# Editing a minibinder against a Streptomyces helicase associated domain-containing protein

The target is a helicase associated domain-containing protein from Streptomyces.

Target sequence: MDWQRHYRVLADLVDADGHLPDVAPGVLMDGDDIGKWLQQQKQSDTWTRLLPEQQERLSTLGMQPARPAPAPAVKGGRKTSTAFKRGVQALAQYIDREGHHRVPRGHSEEIAVEGEAAPVAVRLGVFMSNTKARRDKLTHDQRTALTALGIDWA

Starting binder: GEVYEFEGFRVEVNEVEPLYEDEEDGYVSIFIEVPPERRDELRRLFRLLVRDKTIETLDLKGNELDVFLSKKDGERMLRTIERLIRRVRQ

Folding the sequences together gives this model.
């Protein structure tokens, strides 16, 4: 998708409010993180490489290039939750049974968990949807676990 | 999850488990769905919610909108969404 499409989505938000809202990373339209795109446009290297017309159009919306920020902390070292591990287990079981990973949002999958006397119910449809929305926050290990099951959320 | 209907918008609240062991609070997903012909109303709701800084992820796909945020803000956000739905309905 190109610069023009992202610009139009952003400009539509301005027209609704009369001013550009503070669109943060995590605001998505049809899978595209518009807030992340805007943040990228503000970065010094990106901003200086825009055409003068592109700079003028963003400036007309009220956007100004950001100052260089300190590098964010590396996302390594955080431990995967038990809930995420159970989500992956449930997904693996679903795929093995169904032959695909298209999980209905309302689907709940029961799994056997070591140390639990009764099956554990996992709301797999919600897990899939919300994990995809938060995919930029996944650790390397979490991404690897999903990729091993054939999940590739670019 | 708890399911509500506000002015024909289907609203489902689900608790969402954390990604990491060290996350202190849980999350909620407030999933909002409309018939396809009412997508413009949902888009207007989306525009109003973009400003709310407590929302971690706001994901609009066609006739579906998912509002993901900390569990501690969930009840307030649900009441906000109900009020905003009445405002965008025309």
């Amino acid at each position: 998708m190109d610069w023009q499409r992202h610009y139009r989505v952003l400009a539509d938000l301005v027209d609704a409010d009369g001013h550009l809202p503070d669109v943060a990373p995590g605001v998505l339209m049809d899978g595209d993180d518009i807030g992340k795109w805007l943040q990228q446009q503000k970065q010094s290297d990106t901003w200086t490489r825009l055409l003068p017309e592109q700079q003028e159009r963003l400036s007309t919306l009220g956007m100004q290039p950001a100052r260089p920020a300190p590098a964010p902390a590396v996302k390594g070292g955080r431990k995967t939750s038990t809930a995420f591990k159970r989500g992956v287990q449930a997904l693996a079981q679903y795929i093995d049974r169904e032959g695909h990973h298209r999980v209905p949002r309302g689907h709940s999958e029961e799994i056997a968990v070591e140390g639990e006397a009764a099956p554990v119910a996992v709301r797999l449809g919600v897990f899939m949807s919300n994990t995809k929305a938060r995919r930029d926050k996944l650790t390397h290990d979490q991404r690897t676990a999903l990729t091993a099951l054939g999940i590739d959320w670019a | 999850g708890e399911v509500y209907e506000f002015e024909g918008f289907r609203v489902e609240v689900n608790e969402v488990e954390p990604l990491y062991e060290d996350e202190e609070d849980g999350y909620v997903s407030i999933f909002i769905e409309v018939p396809p012909e009412r997508r413009d109303e949902l888009r207007r709701l989306f525009r109003l919610l973009v400003r709310d800084k407590t929302i971690e992820t706001l994901d609009l796909k066609g006739n579906e909108l998912d509002v993901f945020l900390s569990k501690k803000d969930g009840e307030r956000m649900l009441r906000t969404i109900e009020r905003l739905i009445r405002r965008v309905r025309q």

Every structure and binding outcome here is a computational prediction, and none comes from an experiment.

## Candidate 1: N14→D and D59→E

The binder edits N14→D, in strand 2, and D59→E, in strand 4, are together expected to help. D14 still rests against target V126, and its new negative charge allows a salt bridge with target R123. The longer E59 stays on target L28 and reaches the backbone of target G31 with a hydrogen bond. Either edit could account for the gain, and both enter the template, the best design so far.

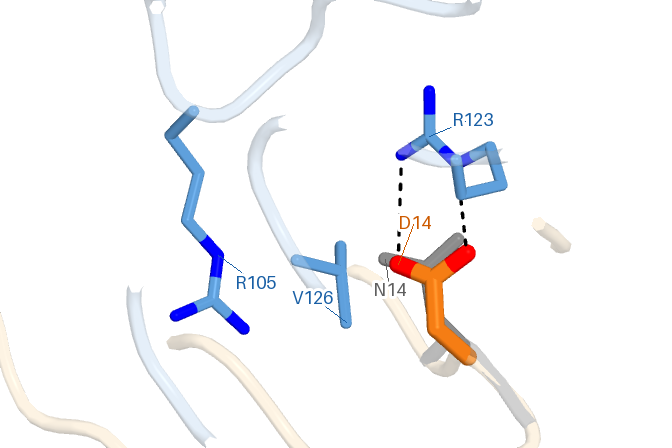
N14→D beside target R105, R123 and V126, with the old side chain gray, the new one orange and target residues blue. The close-ups each come from a single predicted structure, whose polar contacts are dashed; the text counts only contacts that most of the models share.

## Candidate 2: D66→W

With D66→W in strand 5, the design is predicted to bind worse. The aspartate forms a salt bridge with target R105, whereas tryptophan only grazes target R105 and S129. A charge pair is probably being traded for a ring with little to lie against. The template keeps D66.

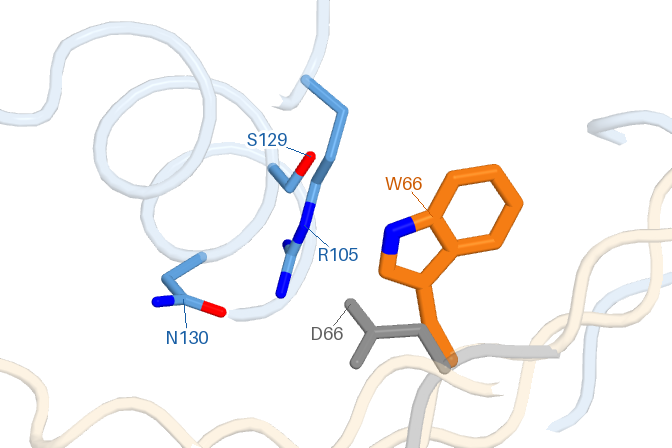
D66→W near target R105, S129 and N130.

## Candidate 3: D22→Y and R43→H

Combining D22→Y in a binder loop with R43→H in helix 1 leaves predicted binding about the same. Y22 lies against target G77 and R78 in place of a salt bridge to R78. H43 gives up a salt bridge to target D12 and only brushes target M29. The new packing may offset these losses, or the bridges may contribute little. Neither edit is kept.

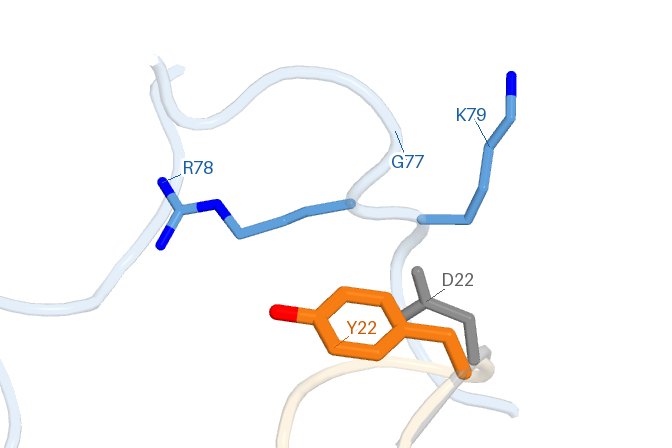
Binder D22→Y beside target G77, R78 and K79.

## Candidate 4: T57→F

T57→F, in strand 4, is expected to help. Threonine touches target A133, while phenylalanine spans target G26, L28, K132 and A133. The ring likely succeeds by covering a surface where distant stretches of the target chain meet. Even lysine can suit such a ring, since its charge sits at the end of a hydrocarbon stalk. F57 joins the template.

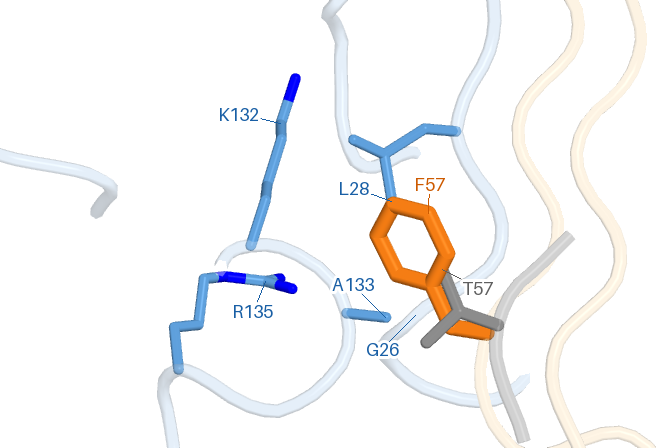
T57→F among target G26, L28, K132, A133 and R135.

## Candidate 5: E21→R and Y27→T

The candidate carrying E21→R in the loop and Y27→T in strand 3 is predicted to bind far worse. R21 preserves the backbone pairing with target K79, but loses the salt bridge to it and brings a positive charge near target K85. T27 loses the tyrosine's hydrogen bond to target K137 and finds no lasting partner. Repulsion and lost reach may both contribute, and the template is unchanged.

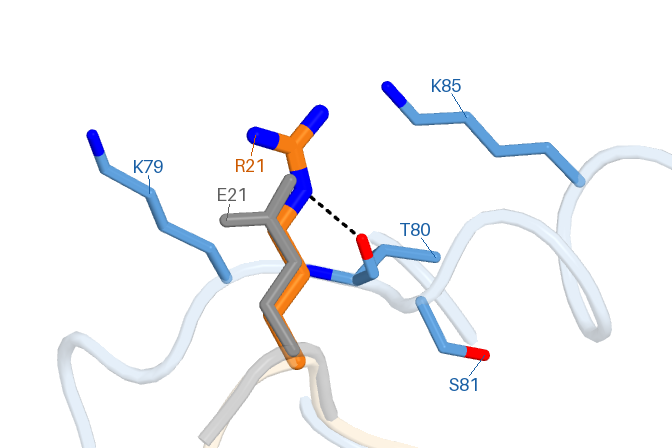
E21→R near target K79, T80, S81 and K85.

## Candidate 6: E59→W and F68→W

Making E59→W in strand 4 and F68→W in strand 5 is expected to hurt badly. W59 lies against target L28, K132 and A133, but cannot form the salt bridge to K132 that E59 makes in the current template. W68 retains contact with target N130 and A133 but loses R134. Lost charge or poorly accommodated bulk could be responsible. Both edits are dropped.

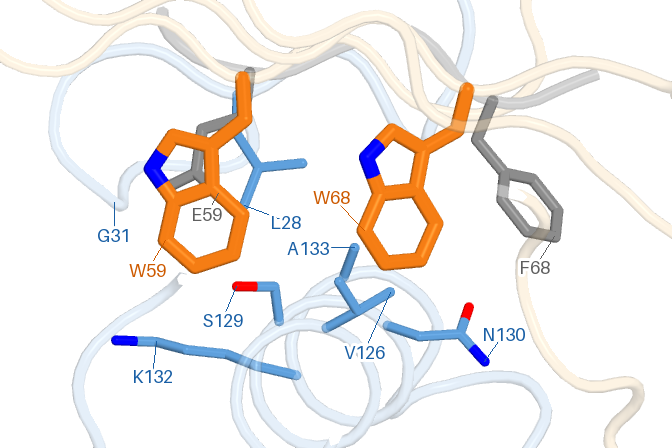
E59→W and F68→W with target residues including L28, N130, K132 and A133.

## Candidate 7: V50→L

V50→L, in helix 1, makes no appreciable difference to predicted binding. Valine touches target P21, and leucine extends to target L13 and V27 as well. Meanwhile, binder R43 and L60 lose contact with target M29, so the packing may simply be redistributed. V50 stays.

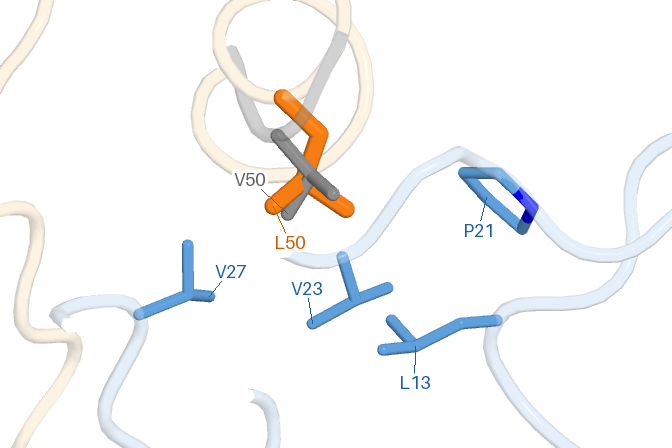
V50→L beside target L13, P21, V23 and V27.

## Candidate 8: S29→F and L58→M

Better binding is predicted for S29→F in strand 3 together with L58→M in strand 4. F29 exchanges a hydrogen bond to target N130 for packing against target S129 and A133. M58 maintains the backbone hydrogen bonds to target G26 and L28, though it loses leucine's contact with target V27. This pair alone cannot show which edit matters, and both pass into the template.

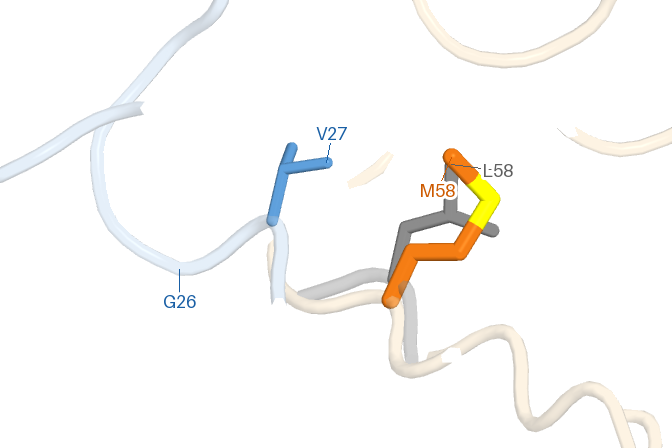
L58→M alongside target G26 and V27.

## Candidate 9: D14→E and F31→V

D14→E in strand 2 and F31→V in strand 3 are expected to be roughly neutral together. E14 leaves target R123 and V126 for a salt bridge with target R105. The smaller V31 still touches R105 but no longer reaches target S129. One arginine partner may substitute for another here. The template stands.

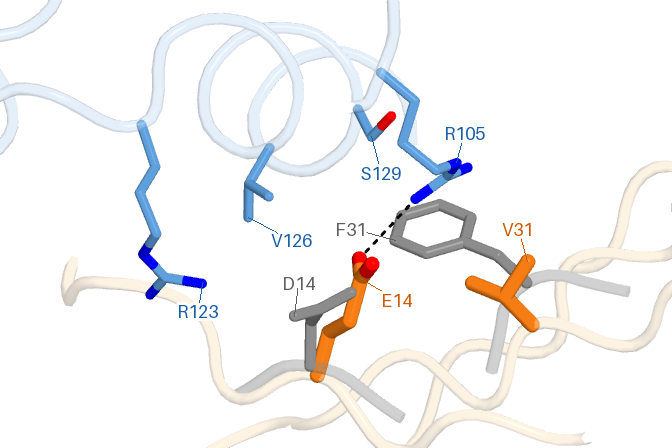
D14→E and F31→V near target R105, R123, V126 and S129.

## Candidate 10: F29→S

The reversal F29→S leaves predicted binding essentially level. Serine regains its hydrogen bond to target N130 as the ring's contacts with target S129 and A133 disappear. Since the ring is dispensable, L58→M probably supplies the gain in candidate 8, although methionine's contacts do not explain why. The template retains F29.

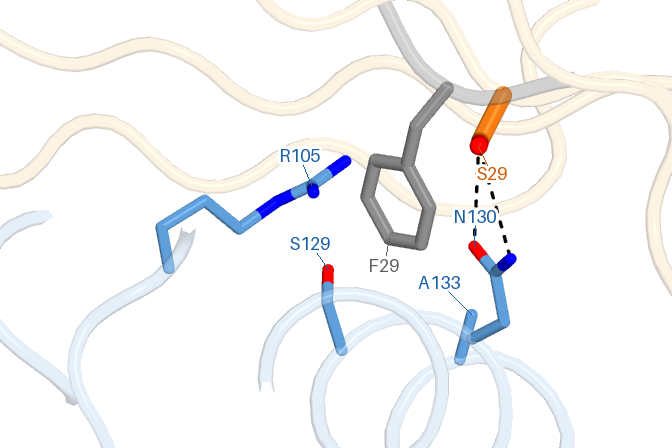
F29→S beside target R105, S129, N130 and A133.

## Candidate 11: E23→D and F31→W

Pairing E23→D in the loop with F31→W in strand 3 is expected to hurt. D23 keeps the salt bridge to target R134, and W31 touches target R105 and S129 just as phenylalanine does. Binder L60 loses contact with target M29, but the edited residues' own contacts offer no explanation. Neither edit is adopted.

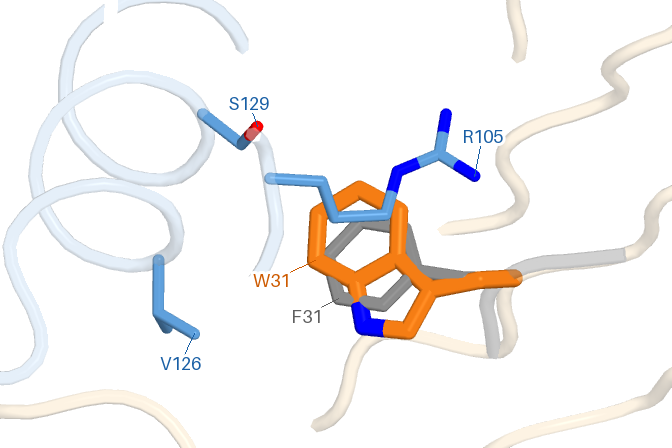
F31→W near target R105, V126 and S129.

## Candidate 12: E59→Y

With E59→Y in strand 4, the design is predicted to bind about as well as the template. Tyrosine gives up the salt bridge to target K132 while lying against target L28, G31 and K132. Lost charge alone is therefore an unlikely explanation for candidate 6, which points toward tryptophan's fit at one or both positions. E59 remains.

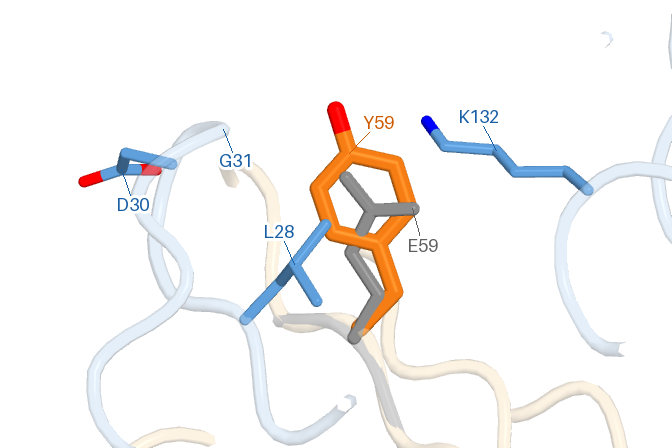
E59→Y among target L28, D30, G31 and K132.

## Candidate 13: L19→A and F31→H

Far worse binding is predicted when L19→A in the loop accompanies F31→H in strand 3. A19 preserves the backbone's hydrogen bonds to target S81 and Q142, but loses leucine's packing against target F84, R134 and L138. H31 keeps target R105 and loses S129, a pattern tolerated in candidate 9. The vacated, largely hydrophobic site is thus the likelier cause, though neither edit is tested alone. Both are discarded.

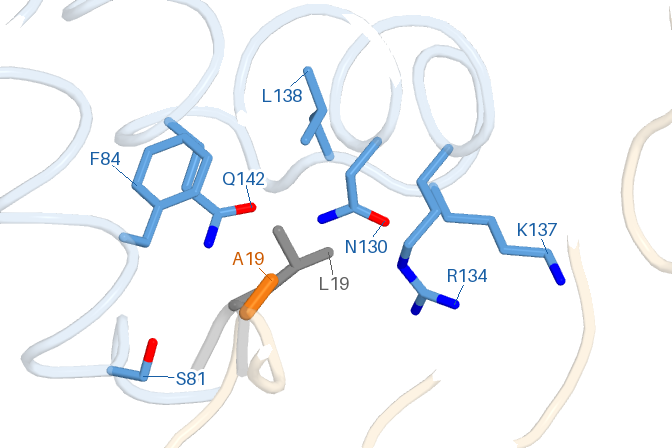
L19→A with target residues including S81, F84, R134, L138 and Q142.

## Candidate 14: R51→Y and F57→E

R51→Y in helix 1 plus F57→E in strand 4 is expected to hurt greatly. Y51 replaces a salt bridge to target D15 with a hydrogen bond and touches target P21. The binder shifts on the target, and E57 leaves target L28, K132 and A133 for R78, K79 and T80, forming a salt bridge with R78. A carboxylate plausibly suits the ring's old site poorly, though Y51 may share the blame. The template is unchanged.

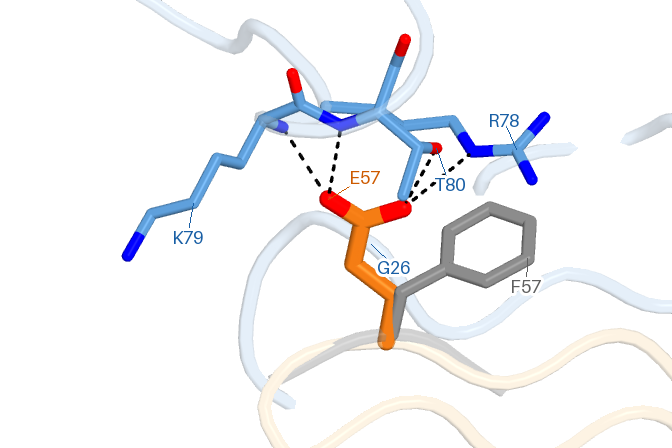
F57→E near target G26, R78, K79 and T80, with the old binder overlaid on the new pose.

## Candidate 15: E12→D

The binder edit E12→D, in strand 2, is expected to have little effect. Neither side chain holds a persistent contact with the target, so shortening it probably disturbs little. E12 stays in the template.

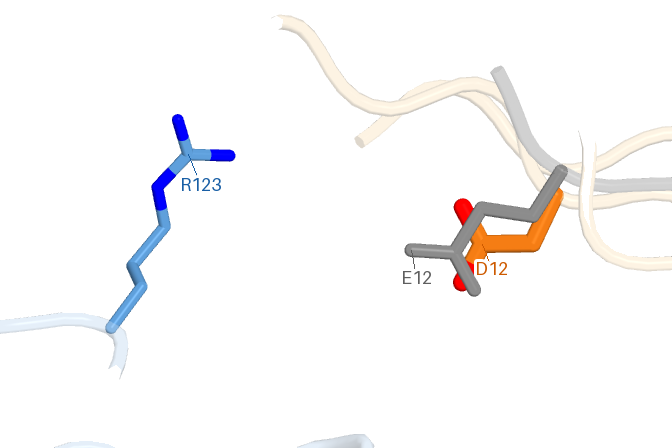
Binder E12→D shown with target R123.

## Candidate 16: P18→I and F46→Y

Predicted binding holds steady with P18→I in the loop and F46→Y in helix 1. I18 keeps its backbone hydrogen bond to target S81 and adds packing there. Y46 stays on target V27 and M29, losing L13 while gaining a hydrogen bond to the backbone of target L28. Gains and losses may cancel, and neither edit is carried forward.

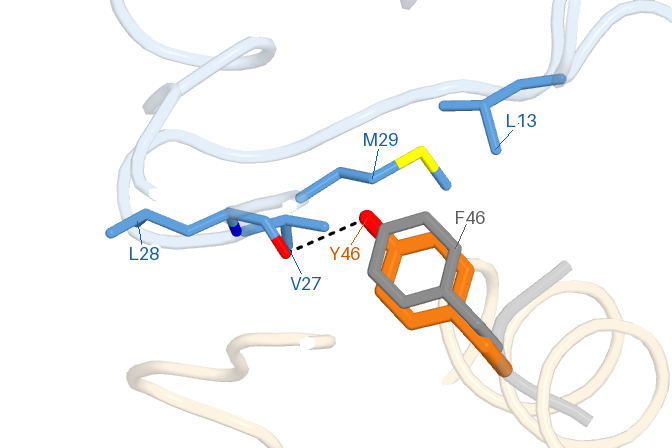
F46→Y beside target L13, V27, L28 and M29.

## The design with N14→D, S29→F, T57→F, L58→M and D59→E

Candidate 8 is the best overall. It is predicted to bind far better than the starting binder, and its interface is modelled with confidence.

Final sequence: GEVYEFEGFRVEVDEVEPLYEDEEDGYVFIFIEVPPERRDELRRLFRLLVRDKTIEFMELKGNELDVFLSKKDGERMLRTIERLIRRVRQ

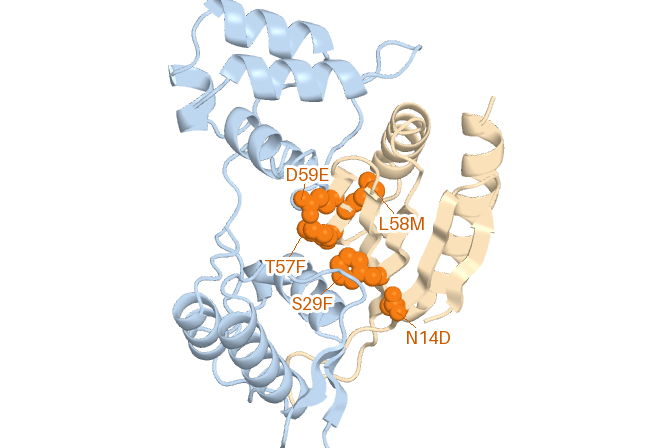
The final complex, with the target pale blue, the binder pale orange and side chains that differ from the start as orange spheres.

## What this target wants from a binder

The predictions favor backbone pairing supported by hydrophobic side chains. Binder M58 and L60 pair with target G26, L28 and D30, while binder L19 and E21 pair with target S81 and K79. Phenylalanine at binder position 57 has the clearest support. Methionine at 58 and a leucine-sized hydrophobe at 19 are favored by inference from paired edits.

Around these anchors, the predictions favor acidic binder residues facing basic target residues: D66 with R105 most directly, and probably E21 with K79 and D14 with R123. Binder positions 29, 50 and 59 allow some choice, accepting serine or phenylalanine, valine or leucine, and glutamate or tyrosine, respectively.

Tryptophan at binder position 66 is predicted to hurt, and candidates carrying it at 31, or at 59 and 68, also fare worse. Alanine at 19, arginine at 21 and glutamate at 57 are best avoided too, though each is seen only alongside another edit. Extra contacts alone do not ensure better predicted binding, so weigh each against what the old side chain already provides.